The binder covers a patch of a bacterial cyclase where a helix presents leucine, alanine, histidine, glutamine and aspartate, and neighboring loops add prolines and several charged side chains.

Target sequence: MTTTLKIDIQVRDYDLWRHAFSQDQAGRAAHGMRRYRIFRPVDDDKRVLLDADFDESASAQGFLDVLRSKVWPDPEKAPAKIGQPTAVVARLVETHEY

Starting design, an 87-residue minibinder: SEEKEEIKELLEEVLEEAREVGVADAADVLEDAFNWGYGGAMAFILGFLIDKLENSPDKDSKKVKKLIKKLKKLKKMVIKYYIIPNQ

Predicted structure:
Amino acid sequence: MTTTLKIDIQVRDYDLWRHAFSQDQAGRAAHGMRRYRIFRPVDDDKRVLLDADFDESASAQGFLDVLRSKVWPDPEKAPAKIGQPTAVVARLVETHEY
Amino acid sequence: SEEKEEIKELLEEVLEEAREVGVADAADVLEDAFNWGYGGAMAFILGFLIDKLENSPDKDSKKVKKLIKKLKKLKKMVIKYYIIPNQ
Repeated sequence: MTTTLKIDIQVRDYDLWRHAFSQDQAGRAAHGMRRYRIFRPVDDDKRVLLDADFDESASAQGFLDVLRSKVWPDPEKAPAKIGQPTAVVARLVETHEY
Repeated sequence: SEEKEEIKELLEEVLEEAREVGVADAADVLEDAFNWGYGGAMAFILGFLIDKLENSPDKDSKKVKKLIKKLKKLKKMVIKYYIIPNQ
């Protein structure tokens, strides 16, 4: 059963955010993350949308808890972030291809 | 302090030059980190700028080479003043 952590982040500079993201301060694989996808809105270069898949909701929530407590509050780890990201842990219930 | 004033002077040069070469948003983040005293954030952002410019298409231009040298000098000063304790 796929659980997706969906995060919406406003950033001051995408490349700086992406560089900070590459540091993996929260430990993505160690928390059970199977994959991620990074989206940039087509008309807003200062916003990032992240979908991260986990096998279990507890793993997704555990990772989110580390982001909230250890990463996002630290200006060295998250220098590009504007304000507080929004996030939700959601179960995948349906897909379809045409 | 004299060290902080030296950092501020070089920072002002770096910010002006960084804005000229198209990294203005990251320069603004660096300036805020200095104003708030976030030495670790300053060092991280300076490392990012050095890496970005060294890998840019313009890395061999006189302007960008000069800026990279200033960024490296500033990063050393920031680490010395903000990160490494006096004792």

All structures and binding effects described here are inferred by computation, not observed in experiments. Each candidate is made from the parent sequence, the best design so far, and its substitutions carry forward only if it becomes the new parent.

Would Gly40→Ile with Ile45→Val, both in the binder's third helix, hurt how it sticks to the target?

Result: Yes, the pair is predicted to hurt badly. In the parent, Gly40 grazes target Glu76, and Ile45 rests against target Leu16 and Pro79. The candidate cannot be placed reliably on the target. Crowding at position 40 or reduced hydrophobic contact at 45 could be responsible.

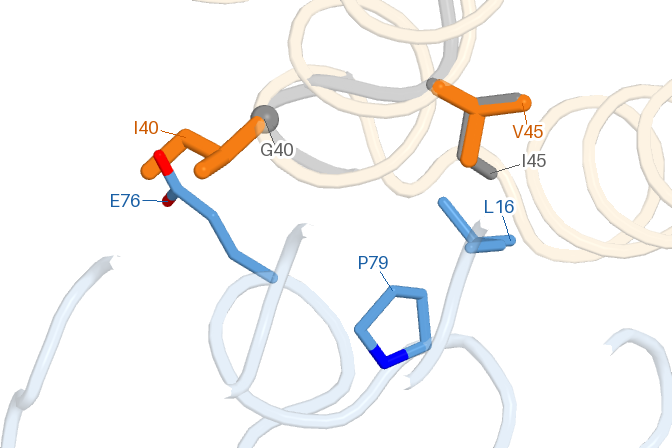
Gly40→Ile and Ile45→Val laid onto the parent's pose near target Leu16, Glu76 and Pro79, with old side chains gray, new ones orange and target residues blue. The close-ups each come from a single predicted structure, whose polar contacts are dashed; the discussion ignores those that don't recur across predictions.

Is the candidate with Trp36→Asn in the second helix and Gly40→Arg in the third a weaker or stronger partner for the target?

Result: Stronger, the prediction suggests. Arg40 lies against target Glu76 and hydrogen-bonds to it through the binder's backbone, while position 36 makes no lasting contact before or after. A long, positive side chain plausibly suits the acidic glutamate, though neither substitution is tested alone. Both enter the parent sequence.

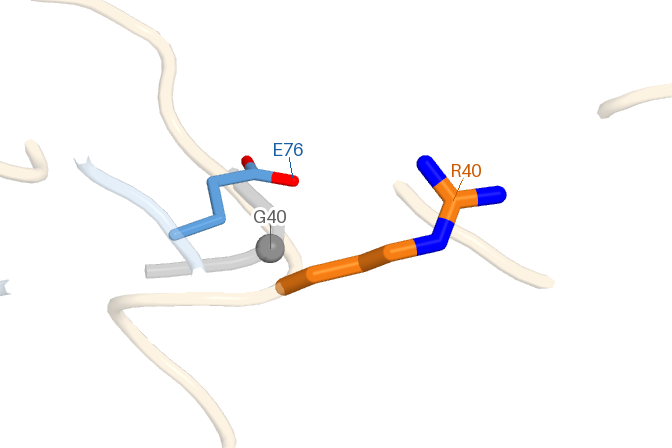
Gly40→Arg beside target Glu76.

Assuming a candidate with Gly39→Ser and Phe48→Leu in the third helix were built, would it beat the parent sequence at binding?

Result: Probably not; it is predicted to fall far short. Gly39 only brushes target Glu76, whereas Phe48 sits against Asp15, Leu16 and His19 on the target helix. No dependable bound arrangement emerges afterward. Losing the aromatic ring is a plausible cause, but this pair cannot separate the two effects.

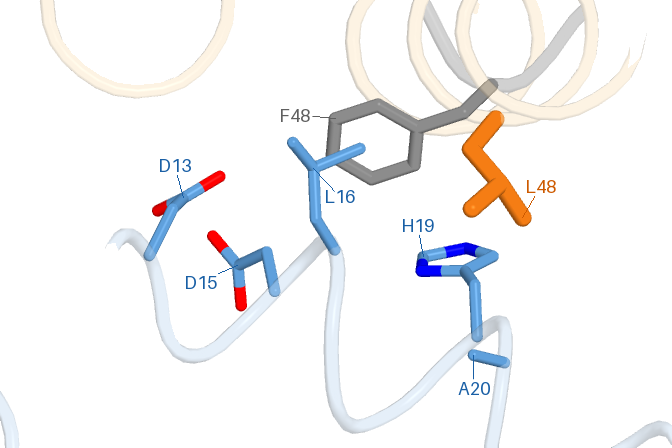
Phe48→Leu near target Asp13, Asp15, Leu16, His19 and Ala20.

Would Arg40→His alone hurt the binder's hold on the target?

Result: Yes, a large loss is predicted. His40 still lies against target Glu76, though without the backbone hydrogen bond. Histidine is shorter than arginine and usually neutral, so it may be a poorer match for this acidic neighbor.

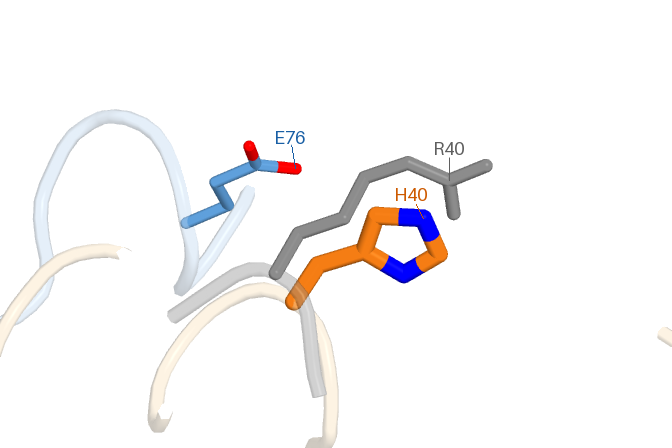
Arg40→His beside target Glu76.

Do Phe48→Tyr and Ile50→Met, both in the third helix, make a weaker or stronger partner?

Result: Much weaker, as modelled. Tyr48 keeps the contacts with target Asp15, Leu16 and His19, position 50 has no steady partner on the target either way, and binder Ala41 gains a backbone hydrogen bond to target Glu76. These contacts do not explain the loss. The added hydroxyl might be poorly accommodated, or methionine might disturb the binder's own packing.

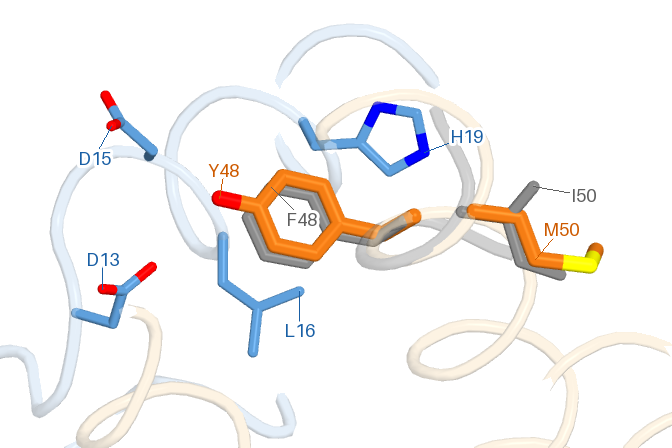
Phe48→Tyr and Ile50→Met, with target Asp13, Asp15, Leu16 and His19.

If Asp32→Gln in the second helix were combined with Arg40→His, would the candidate outdo the parent sequence?

Result: Probably not; it is expected to bind far less well. The salt bridge from binder Asp32 to target Arg12 becomes a hydrogen bond from neutral glutamine. His40 keeps both packing and the backbone bond with target Glu76, and adds another hydrogen bond to it. Those bonds do not rescue the candidate, and because histidine alone already does poorly, the cost of losing the salt bridge is unknown.

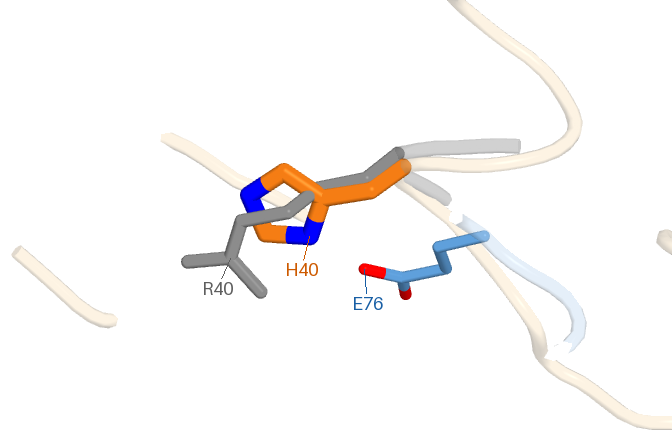
Arg40→His next to target Glu76.

Would Phe48→Trp hurt how the binder sticks?

Result: Yes, it is predicted to hurt severely. Phenylalanine fits against target Asp15, Leu16 and His19, but with tryptophan the binder has no trustworthy placement. The larger double ring may be more than this spot can accommodate.

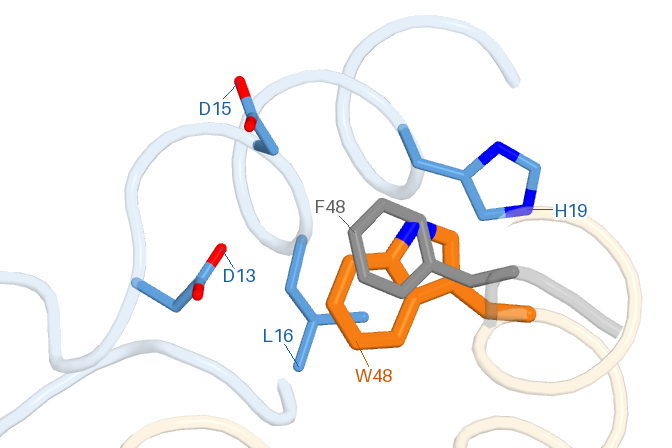
Phe48→Trp near target Asp13, Asp15, Leu16 and His19.

Is the candidate with Asp25→Leu, in the second helix, a weaker or stronger partner?

Result: Far weaker, by prediction. Binder Asp25 forms a salt bridge with target Lys46 while pressing close to the like-charged target Asp13. Leucine would remove that repulsion along with the salt bridge, and the candidate finds no convincing position on the target. The attraction may matter more, or a greasy side chain may be unwelcome among these charges.

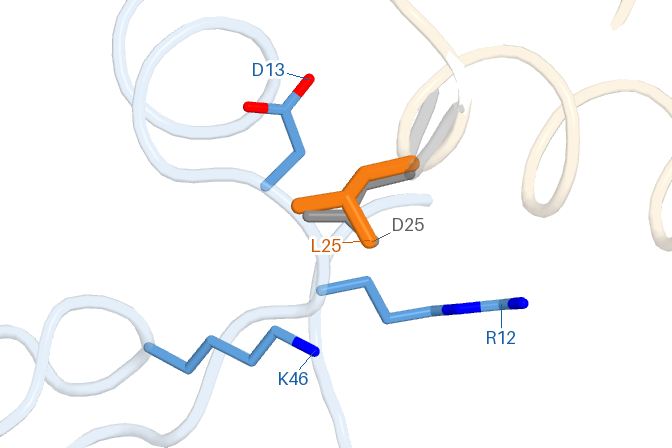
Asp25→Leu near target Arg12, Asp13 and Lys46.

Assuming the Phe48→Gly candidate were built, would it bind better than the parent sequence?

Result: Probably not; it is computed to fall well short. Gly48 scarcely reaches target Leu16 and His19, and other contacts shift. Binder Phe44 loses target Leu16 as binder Ala26 gains it, binder Asp25 leaves target Asp13 as binder Lys52 forms a salt bridge there, and binder Ala41 adds a backbone bond to target Glu76. These gains apparently cannot replace the ring, and glycine may also loosen the helix.

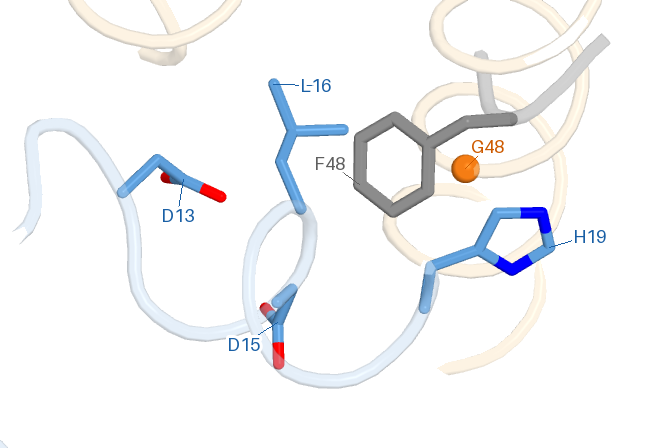
Phe48→Gly near target Asp13, Asp15, Leu16 and His19.

Would Arg40→Ser with Phe44→Thr, both in the third helix, hurt binding?

Result: Yes, the predicted damage is large. Phe44 spans target Leu16, His19, Ala20, Gln23 and Pro79, whereas Thr44 merely skims His19. Ser40 retains the packing and backbone bond with target Glu76, and binder Ala41 adds its own backbone bond there. Lost aromatic packing seems the likelier cause, though arginine's charge disappears too.

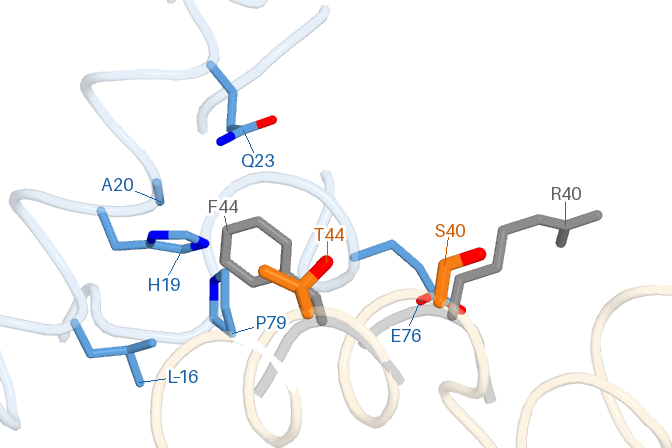
Phe44→Thr and Arg40→Ser, with target Leu16, His19, Ala20, Gln23, Glu76 and Pro79.

Does Phe48→Leu by itself make a weaker or stronger partner?

Result: Much weaker, the modelling indicates. Without the ring against target Asp15, Leu16 and His19, the bound arrangement is again uncertain, so the earlier loss can be reproduced without Gly39→Ser. Hydrophobicity alone seems insufficient here, and phenylalanine's flat shape probably matters.

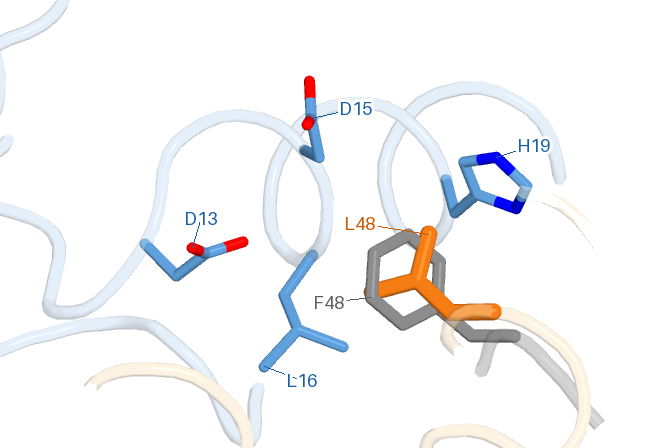
Phe48→Leu near target Asp13, Asp15, Leu16 and His19.

Would a candidate built with Asn55→Gln in the third helix and Gln87→Ser at the binder's C-terminus beat the parent sequence?

Result: Most likely, yes; predicted binding improves. Neither position holds a steady contact with the target before or after. Elsewhere, binder Ala41 shifts its packing from target Glu76 to Pro75, and binder Arg40 loses its backbone bond to Glu76, suggesting that bond is dispensable. The contacts offer no clear reason for the gain. Both substitutions carry forward.

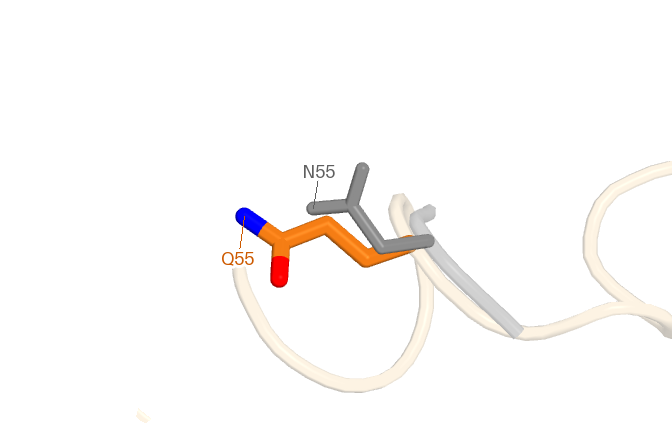
Asn55→Gln, with no target residue near enough to be drawn.

Would Ala41→Ile with Phe44→Ser, both in the third helix, hurt the binder's grip?

Result: Yes, a steep drop is predicted. In the parent, Ala41 sits against target Pro75, and Phe44 reaches from the target helix to Pro79. The candidate cannot be positioned with any certainty. Serine removes the broad ring, as threonine does, while isoleucine may crowd the loop, and either could contribute.

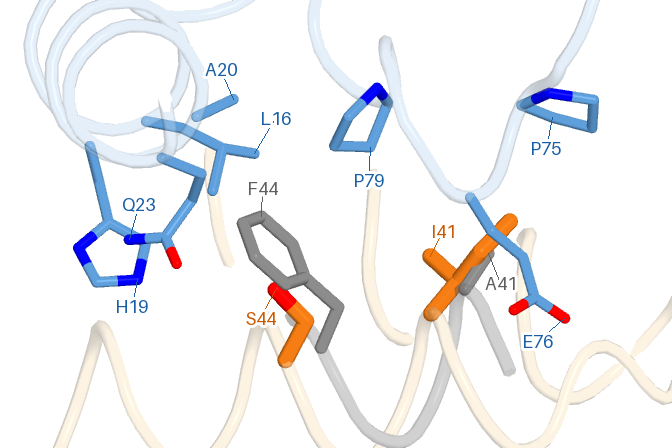
Phe44→Ser and Ala41→Ile, with target Leu16, His19, Ala20, Gln23, Pro75, Glu76 and Pro79.

Is the candidate with Asp28→Ile in the second helix and Tyr38→Phe in the following loop a weaker or stronger partner?

Result: Far weaker, according to the prediction. Position 28 still only grazes target Arg12, and Phe38 rests on target Pro75 as tyrosine does. Binder Phe44, however, loses its packing against target Leu16. That indirect change may matter, but it cannot be assigned to either substitution.

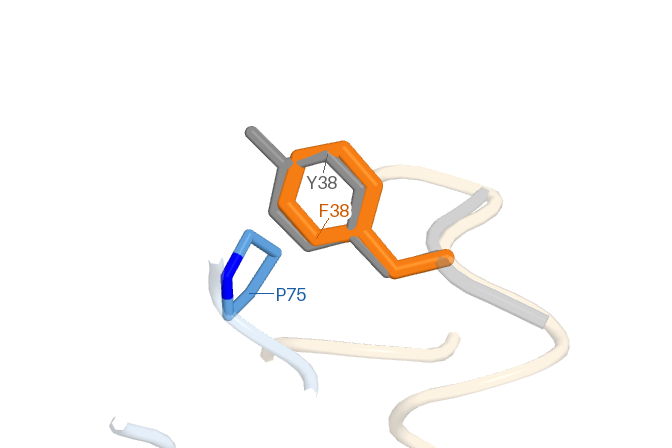
Tyr38→Phe beside target Pro75.

Assuming the Tyr38→Glu candidate were built, would it beat the parent sequence at binding?

Result: Most likely, yes; it is predicted to bind better. Glu38 still rests against target Pro75, so this contact does not seem to require a ring. No new interaction accounts for the gain, although a flexible, polar side chain may suit this binder loop. Glu38 joins the parent sequence.

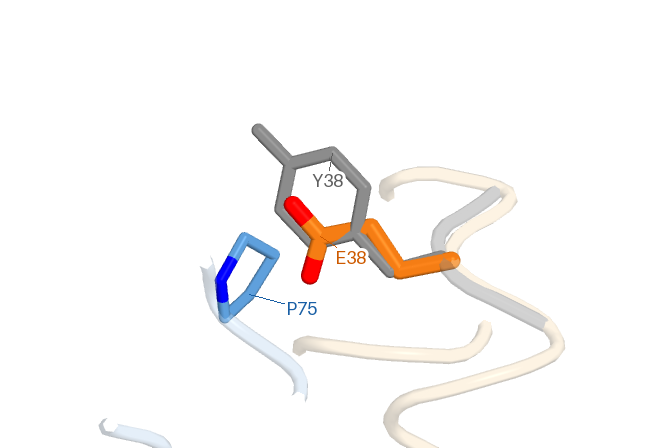
Tyr38→Glu beside target Pro75.

Would Arg40→Lys with Ala41→Asn hurt how the binder sticks?

Result: Yes, it is predicted to hurt greatly. Lys40 keeps the positive charge and the contact with target Glu76. Asn41 trades alanine's packing on target Pro75 for a hydrogen bond to that proline's backbone and contact with Glu76, while binder Ile45 loses target Pro79. The new bond may not repay the lost nonpolar packing, or lysine may be an imperfect stand-in for arginine.

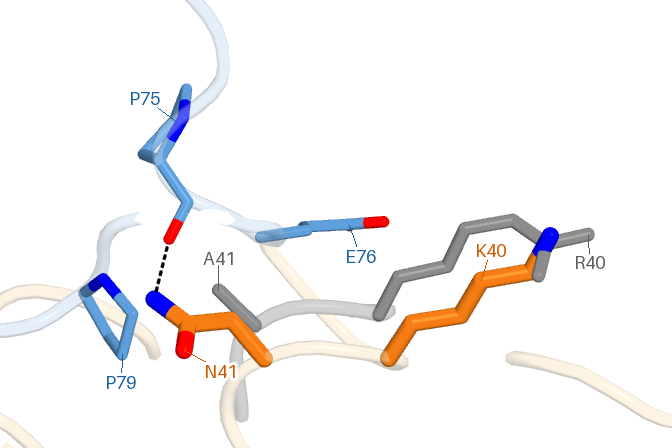
Ala41→Asn and Arg40→Lys near target Pro75, Glu76 and Pro79.

The best design overall carries Trp36→Asn, Tyr38→Glu, Gly40→Arg, Asn55→Gln and Gln87→Ser. It is predicted to bind far better than the starting design, and its interface is modelled with confidence.

Final sequence: SEEKEEIKELLEEVLEEAREVGVADAADVLEDAFNNGEGRAMAFILGFLIDKLEQSPDKDSKKVKKLIKKLKKLKKMVIKYYIIPNS

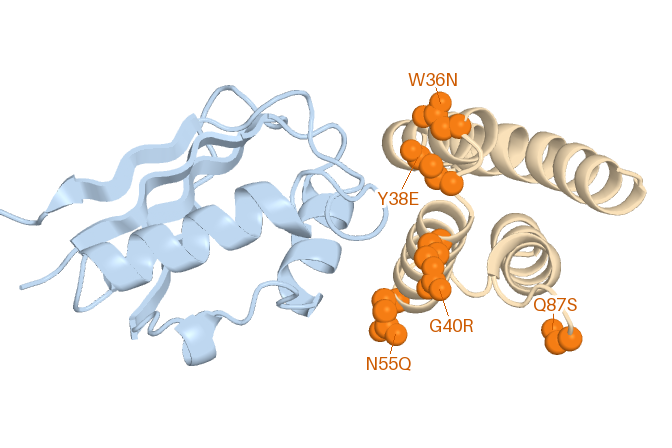
The whole final complex, with the target pale blue, the binder pale orange and side chains that differ from the start as orange spheres.

Against this target, the predictions favor a nonpolar center built on binder Phe44 and Phe48, which cover target Leu16 and His19, supported by binder Val29 and Ile45 against target Pro79. The evidence is clearest at position 48, where leucine, tryptophan and glycine each cause a large predicted loss alone. Tyrosine there, and small polar residues at 44, also fare poorly, but only appear alongside other substitutions.

Beside target Pro75 and Glu76, the favored binder residues are glutamate at 38, arginine at 40 and a small alanine at 41, although alanine's replacements are never tested alone. Around the rim, the best design keeps salt bridges from binder Asp25, Asp32 and Lys52 to target Lys46, Arg12 and Asp15, respectively, with only Asp25 probed in isolation. The predictions argue against resizing the two phenylalanines, placing histidine at 40 or leucine at 25, and counting on extra hydrogen bonds to make up for lost packing.